Side-chain substitutions in a minibinder against the synaptotagmin-10 C2 domain

The target is a C2 domain of human synaptotagmin-10. Its site is built mostly from loops, where positively charged side chains lie among aromatic and other nonpolar ones.

Target sequence: ICGKLNFTLQYDYENELLVVKIIKALDLPAKDFTGTSDPYVKMYLLPDRKKKFQTRVHRKTLNPLFDETFQFPVAYDQLSNRKLHFSVYDFDRFSRHDMIGEVILDNLFEVSDLSREATVWK

Starting design, a helical minibinder of 79 residues: SAAEIIEEAIERIEKISPETVRRAILEFVKRVEGEKEYRKTLKVIGEYDMSMLKMFVRVVGEDNPQNAVMILKLAEALQ

The two are predicted to dock like this:
Amino acid sequence: ICGKLNFTLQYDYENELLVVKIIKALDLPAKDFTGTSDPYVKMYLLPDRKKKFQTRVHRKTLNPLFDETFQFPVAYDQLSNRKLHFSVYDFDRFSRHDMIGEVILDNLFEVSDLSREATVWK
Amino acid sequence: SAAEIIEEAIERIEKISPETVRRAILEFVKRVEGEKEYRKTLKVIGEYDMSMLKMFVRVVGEDNPQNAVMILKLAEALQ
Repeated sequence: ICGKLNFTLQYDYENELLVVKIIKALDLPAKDFTGTSDPYVKMYLLPDRKKKFQTRVHRKTLNPLFDETFQFPVAYDQLSNRKLHFSVYDFDRFSRHDMIGEVILDNLFEVSDLSREATVWK
Repeated sequence: SAAEIIEEAIERIEKISPETVRRAILEFVKRVEGEKEYRKTLKVIGEYDMSMLKMFVRVVGEDNPQNAVMILKLAEALQ
């Protein structure tokens, strides 16, 4: 368990968009002995890995407030074939970014829900 | 504002090839950070697509918006 990710999902029927708002993450693990991390969230609407979105980096926080919205073009009747993949990374300008953990969502039909919270797993 | 300077640079950088932007970032790192940081960046920068390159520019721009401007000018000169 590597913390929690708080988000909303809505579907825009007029424009055929899955609208994802990344609200915040909570209780992310610190890297090593620094006591903090520089988190960002990467996302895909699988199985497509060409269209991706990334949040901004939030420096020196284990509880980042992102408040960023992203839009995936997808027909409503195709949502059953798709999975949202969120991965949380720790940014580093001089080395590979470490993946803190991930969330995979496969039940996208309930897209008008209030904010949701998912456990981040490594 | 600082945010406006950074985002203007990012918008122009996005129109430049990723290969040219990688070269600009490497030169920036060499000049501003030094040879050690340059060699570390060289090992990983080839894996960066444009979204990662923009993320790098935003982070260094947040330290000092002129960093983003420098990377843009280097990229424009290398075109």

Binder helix 4 lies against target Tyr40, Val57 and Phe91, while helices 2 and 3 meet the target loop running from Arg93 to Arg96. All structures and changes in binding here are computed, not measured. Each candidate is made from the working design, the best so far, and compared with it.

Glu47Trp replaces a helix 3 glutamate that forms a salt bridge with target Arg96. The predicted effect on binding is detrimental. Tryptophan only grazes the arginine, and binder Glu7 also loses its bridge to target Arg56. The ring probably cannot make up for the missing charge pair.

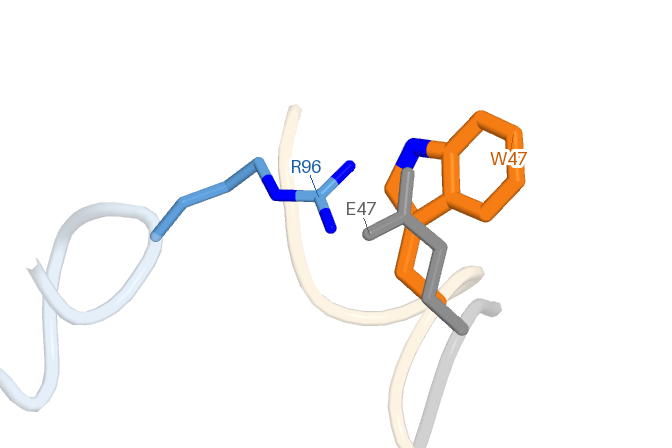
Glu47Trp beside target Arg96, with the old side chain in gray, the new one in orange and the target residue in blue. The close-ups each come from a single predicted structure, whose polar contacts are dashed; the discussion ignores those that don't recur across predictions.

Thr41Gln/Tyr48Thr/Arg58Tyr alters helix 3, the following loop and helix 4. Thr41 and Tyr48 lightly touch the target loop around Arg93, and Arg58 sits near the like charge of target Arg56. The predicted affinity trails that of the working design by a wide margin. No reliable bound arrangement emerges, so contacts cannot show which substitution is responsible.

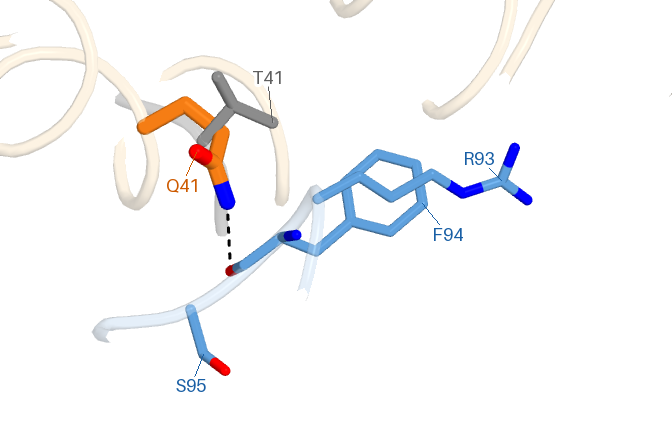
Thr41Gln with target Arg93, Phe94 and Ser95.

Thr41Asp changes only the threonine, which brushes target Arg93 and Phe94. Modelled binding is impaired. Aspartate gains a salt bridge to target Arg93, but binder Glu33 and Glu37 come off target Phe94, and the bridge to target Arg96 breaks. The new pair seems to cost more in neighboring contacts than it returns.

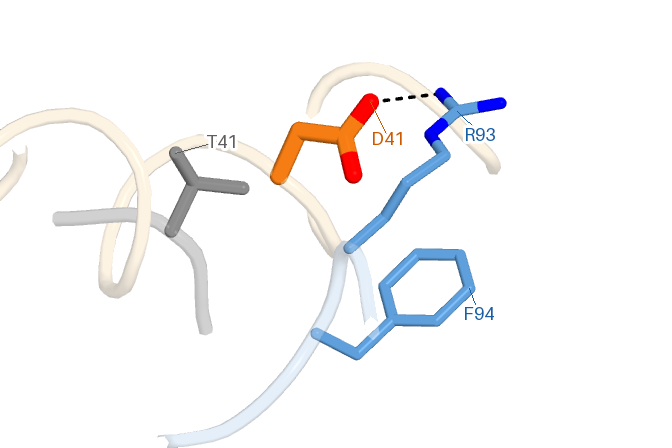
Thr41Asp with target Arg93 and Phe94.

Val44Asn/Val69Ile changes a helix 3 valine resting on target Ser95 and Arg96, and a helix 5 valine with no lasting target contact. The pair does not appreciably move predicted binding. Asn44 stays against target Ser95 and hydrogen-bonds to the backbone of target Phe94, which may offset the packing it gives up.

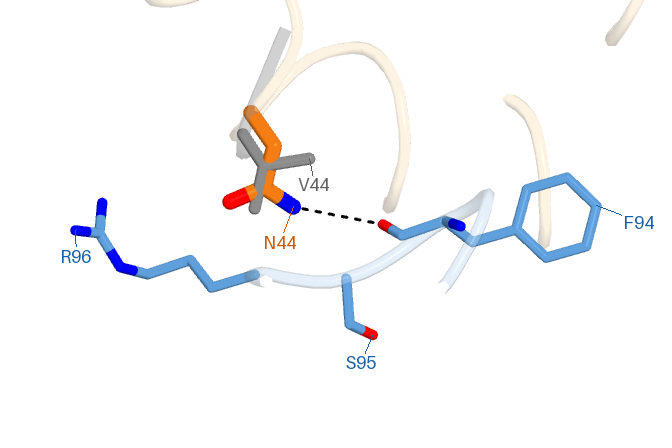
Val44Asn with target Phe94, Ser95 and Arg96.

Met52Trp enlarges a helix 4 residue in slight contact with target Tyr40, Lys52, Gln54 and His97. Here, computed binding gets much worse. The binder can no longer be placed on the target with confidence. A plausible reading is that a rigid indole does not fit where flexible methionine does.

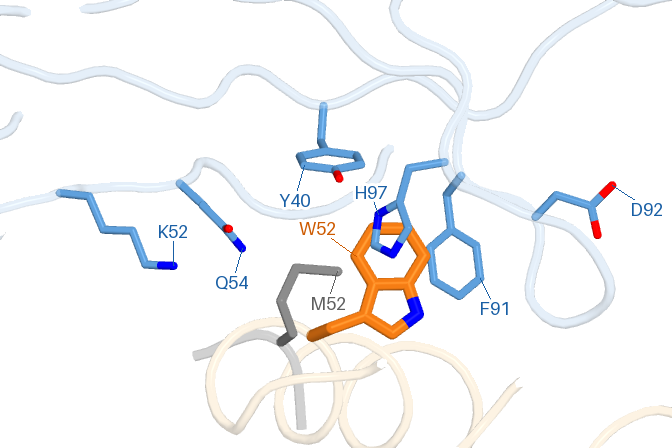
Met52Trp among target Tyr40, Lys52, Gln54, Phe91, Asp92 and His97.

Glu7Gln removes the charge from a helix 1 residue paired with target Arg56. The predicted effect is neutral. Glutamine holds no steady contact with the target, which suggests that this salt bridge contributes little.

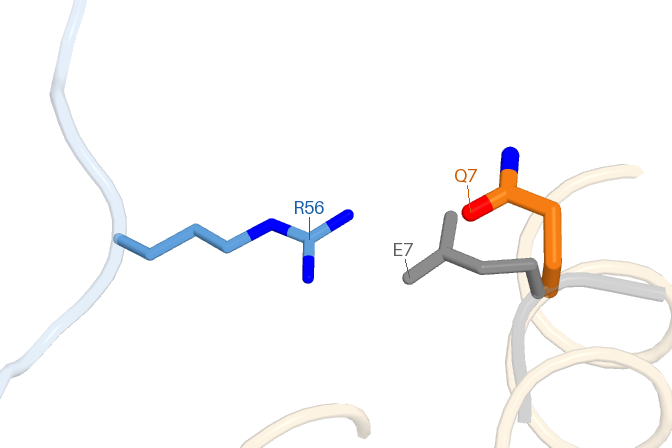
Glu7Gln with target Arg56.

Glu33Phe/Val59Leu/Val60Asp spans two helices. On helix 2, Glu33 pairs with target Arg93 and rests on target Phe94. On helix 4, Val59 meets target Val57 and Phe91, and Val60 grazes target Arg93. The expected affinity roughly equals that of the working design. Phe33 keeps the aromatic contact, Leu59 also reaches target Arg59, and Asp60 bridges to target Arg93, perhaps replacing the pair lost at position 33.

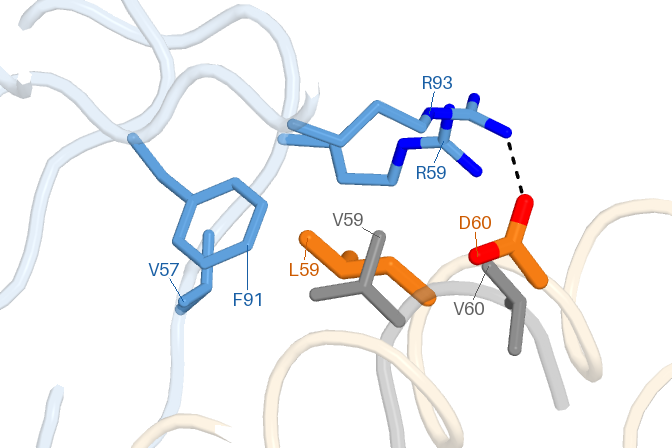
Val59Leu and Val60Asp with target Val57, Arg59, Phe91 and Arg93.

Val44Tyr/Gly46Asp changes two helix 3 residues, the valine against target Ser95 and Arg96 and a glycine without a steady partner. Predicted binding is preserved. Tyr44 touches the same residues as valine, and Asp46 stays off the target. Position 44 apparently has room for a ring but little use for it.

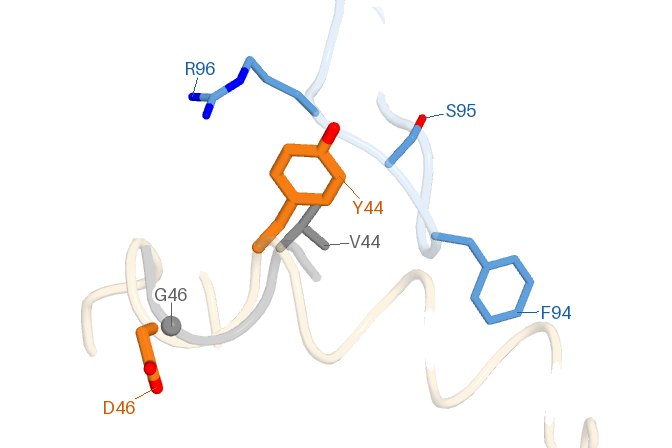
Val44Tyr and Gly46Asp with target Phe94, Ser95 and Arg96.

Glu37Asn/Ser51Leu replaces a helix 3 glutamate lying on target Phe94 and a helix 4 serine that just reaches target Lys52 and Gln54. The pair merits a look because it improves predicted binding. Asn37 stays on the ring, and Leu51 settles against both of the serine's neighbors. Either the added packing or the removal of a charge beside the ring could be responsible. Both substitutions enter the working design.

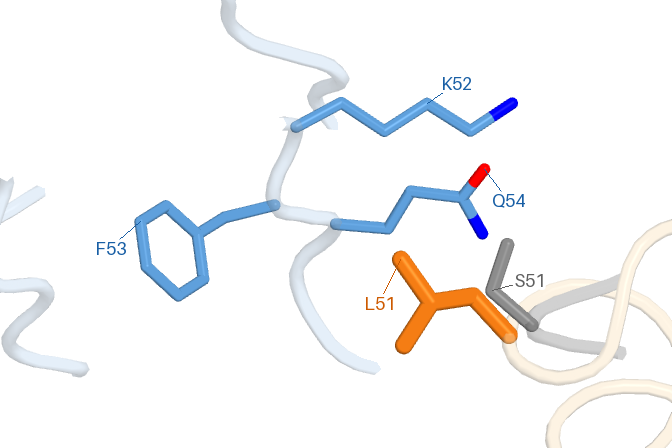
Ser51Leu with target Lys52, Phe53 and Gln54.

Val59Ile adds a carbon to a residue that contacts target Val57 and Phe91 and hydrogen-bonds through its backbone to target Arg59. Modelled binding stays about where it was. Isoleucine keeps these contacts and also leans on that arginine, while binder Val29 leaves target Phe94. Valine seems large enough for this patch.

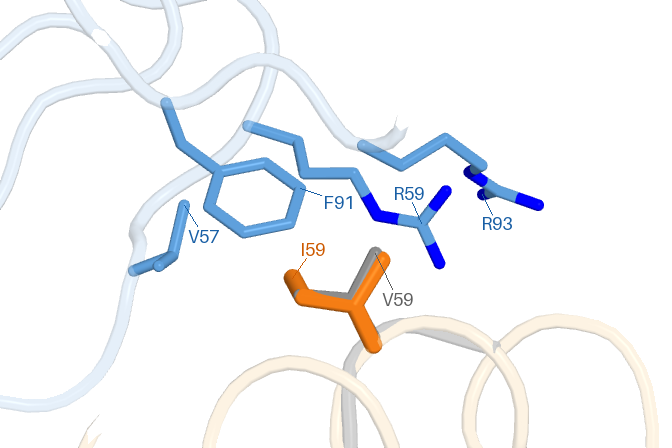
Val59Ile with target Val57, Arg59, Phe91 and Arg93.

Asn37Tyr/Val60Gln changes residues that rest on target Phe94 and Arg93, respectively. The computed effect on binding is detrimental. Tyr37 keeps the ring contact and Gln60 hydrogen-bonds to the arginine, but binder Val29 and Glu33 lose target Phe94, and the backbone bond to target Arg59 disappears. Tyrosine may displace its neighbors, though the glutamine could also be at fault.

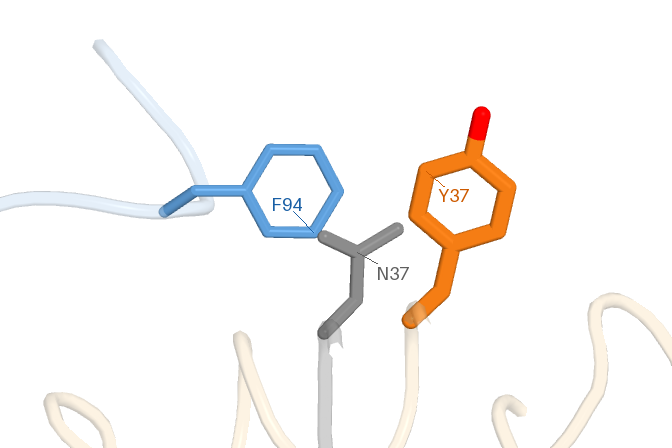
Asn37Tyr with target Phe94.

Ala2Ser/Leu51Glu alters a helix 1 alanine outside the interface and the leucine lying against target Lys52 and Gln54. The predicted affinity is about level with that of the working design. Ser2 finds no partner and Glu51 only skims target Gln54. New hydrogen bonds, from binder Thr41 to the backbone of target Arg93 and from binder Tyr48 to target His97, may compensate.

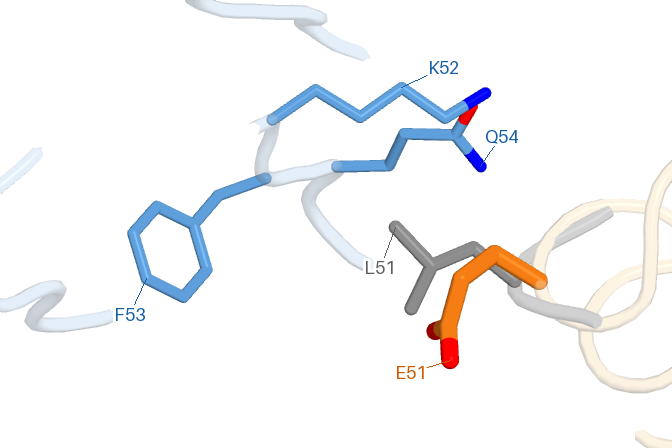
Leu51Glu with target Lys52, Phe53 and Gln54.

Leu51Glu alone replaces the same leucine beside target Lys52 and Gln54. Binding is preserved in the prediction. The glutamate again makes little contact, and the same hydrogen bonds appear. Leucine therefore seems dispensable, which hints, without proving it, that Glu37Asn matters in the earlier gain.

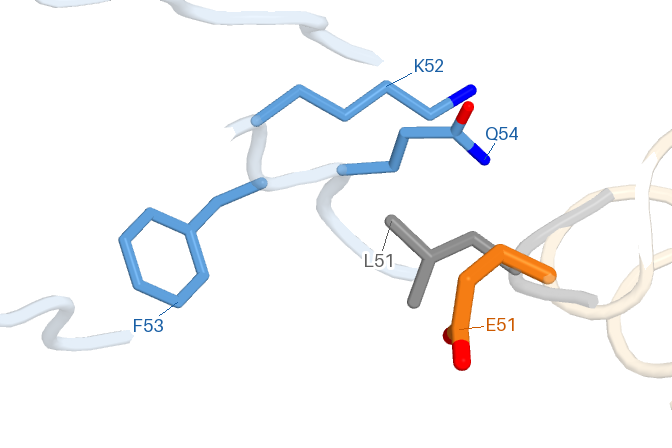
Leu51Glu beside target Lys52, Phe53 and Gln54.

Phe56Tyr adds a hydroxyl to a helix 4 ring that lies against target Arg93. This substitution deserves attention because it improves predicted binding. Tyrosine keeps the same partner, so the contacts do not explain the gain, although a more polar ring may suit the arginine's surroundings. Tyr56 joins the working design.

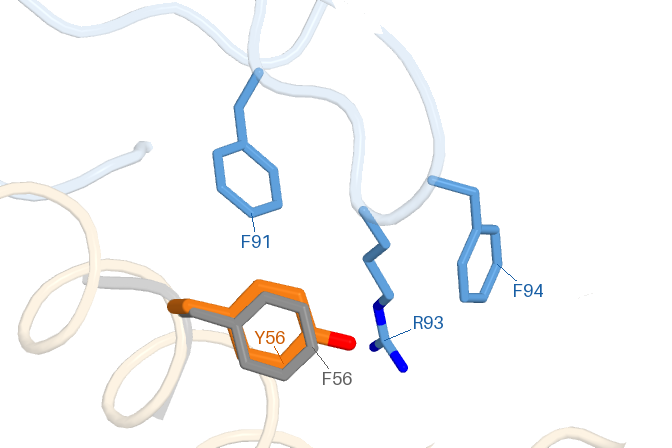
Phe56Tyr with target Phe91, Arg93 and Phe94.

Asn37Met/Val44Trp enlarges two helix 3 residues, which touch target Phe94 and Ser95, respectively. With this pair, modelled binding gets worse. Both contacts remain and Trp44 extends to target Arg96, but binder Lys40 comes off target Phe94. The added bulk may shift how the helix sits on the loop, though neither substitution can be singled out.

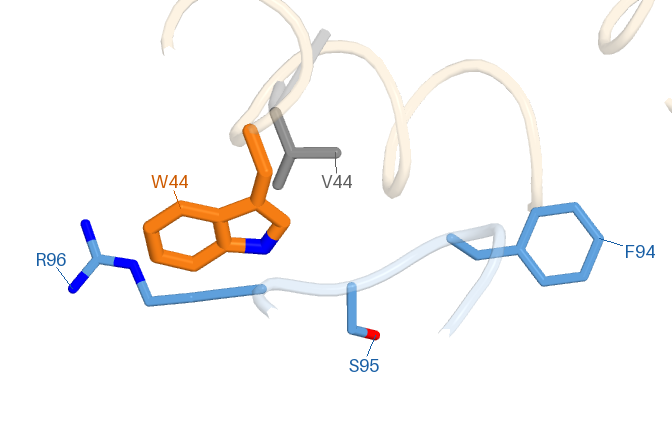
Val44Trp with target Phe94, Ser95 and Arg96.

Glu7Trp/Met55Leu replaces the glutamate paired with target Arg56 and a helix 4 methionine that contacts target Tyr40, Gln54, Val57 and Phe91. The effect on predicted binding is neutral. Trp7 has no lasting contact, while Leu55 trades target Gln54 for Arg56 and keeps the rest. Leucine appears to cover this nonpolar patch adequately.

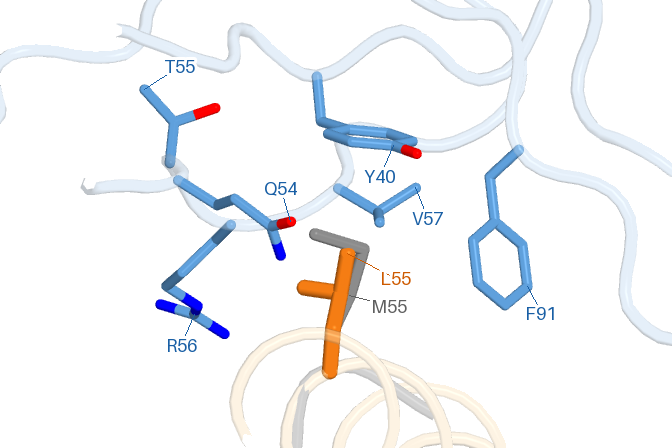
Met55Leu with target Tyr40, Gln54, Thr55, Arg56, Val57 and Phe91.

Leu51Asp/Arg58Asp/Asp63Gln redistributes charge along helix 4. Leu51 rests on target Lys52, Arg58 lies against target Arg56, and Asp63 bridges target Arg59 and Arg93. The computed affinity falls far behind that of the working design. Both new aspartates form salt bridges with their neighbors, but Gln63 retains only a faint contact with target Arg59. Losing the double bridge is a likely cause, although the other substitutions and contacts lost elsewhere may contribute.

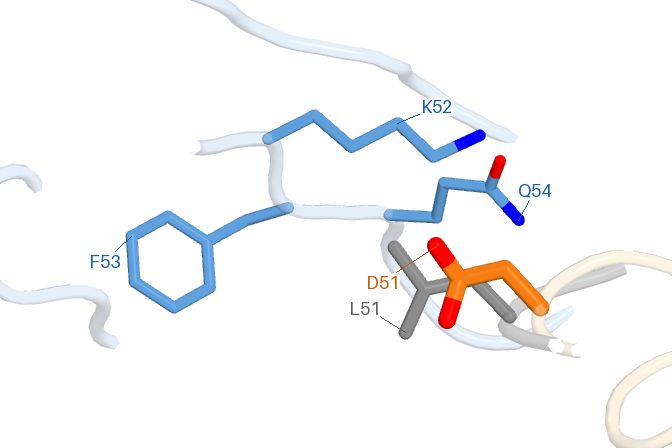
Leu51Asp with target Lys52, Phe53 and Gln54.

Lys40Leu/Met52Thr changes a helix 3 lysine lying on target Phe94 and the methionine, which now rests against target Tyr40 and His97. Predicted binding is preserved. Leu40 keeps the ring contact, and Thr52 merely brushes target Gln54 and His97. A carbon chain may be enough at position 40, and close packing at position 52 seems optional.

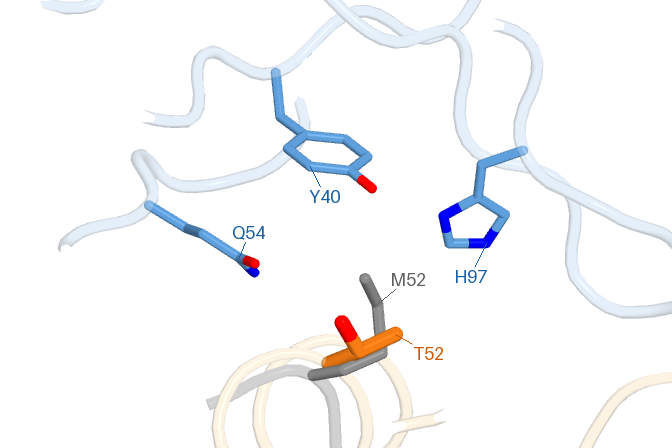
Met52Thr with target Tyr40, Gln54 and His97.

Glu33Phe/Lys40Arg/Met52Asp replaces two residues on target Phe94, of which Glu33 also pairs with target Arg93, and the methionine against target Tyr40 and His97. The combination slightly improves predicted binding. Phe33 lies against target Arg93 and Phe94, Arg40 adds a hydrogen bond to target Ser95, and Asp52 makes only glancing contact. Binder Tyr56 also reaches target Phe91. A closer fit around the loop may account for the small gain, and all three substitutions are kept.

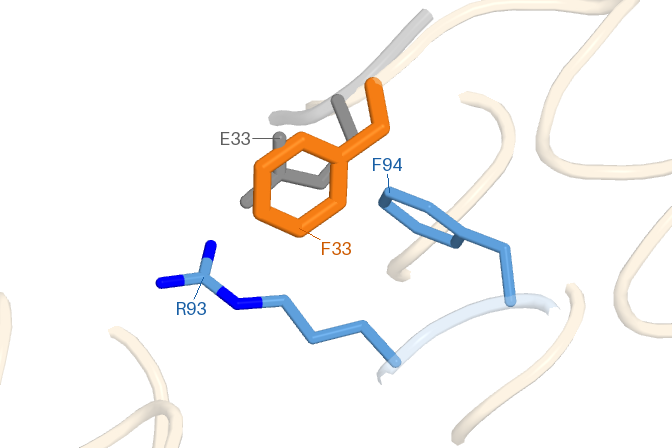
Glu33Phe with target Arg93 and Phe94.

The best design overall carries Glu33Phe/Glu37Asn/Lys40Arg/Ser51Leu/Met52Asp/Phe56Tyr. It is predicted to bind far better than the start, and its interface is modelled with confidence.

Final sequence: SAAEIIEEAIERIEKISPETVRRAILEFVKRVFGEKNYRRTLKVIGEYDMLDLKMYVRVVGEDNPQNAVMILKLAEALQ

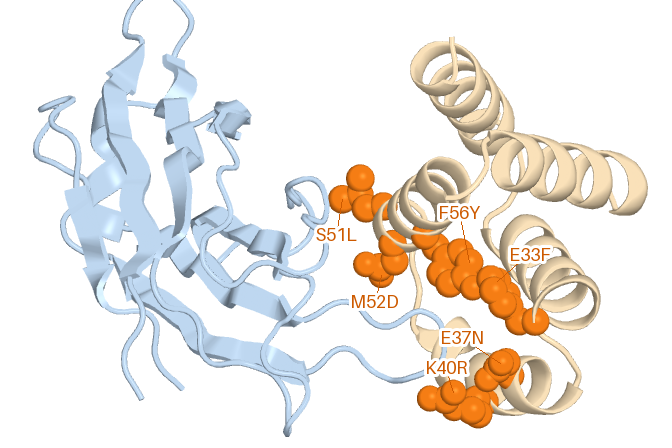
The final complex, with the target in pale blue, the binder in pale orange and the side chains that differ from the start as orange spheres.

The predictions favor a binder that covers the target's nonpolar side chains and places acids at selected basic ones. Binder Val29, Phe33, Asn37 and Arg40 gather around target Phe94. Medium-sized nonpolar residues suit the target's Val57 and Phe91 patch: methionine or leucine at binder position 55, and valine, isoleucine or leucine at 59. Tyrosine at binder position 56 is the one gain isolated to a single substitution, and in the final model it touches target Phe91 and Arg93 and hydrogen-bonds to the latter's backbone.

Among the charges, the predictions favor keeping binder Glu47 opposite target Arg96 and, on less direct evidence, binder Asp63 between target Arg59 and Arg93. Binder position 7 is permissive, and 51 accepts leucine or glutamate. The models disfavor tryptophan at binder position 52, where smaller polar residues are tolerated, and aspartate at 41. Larger residues at 37 also call for caution, though they appear only in combinations. A new salt bridge or a bigger side chain is best judged by whether the contacts around it survive.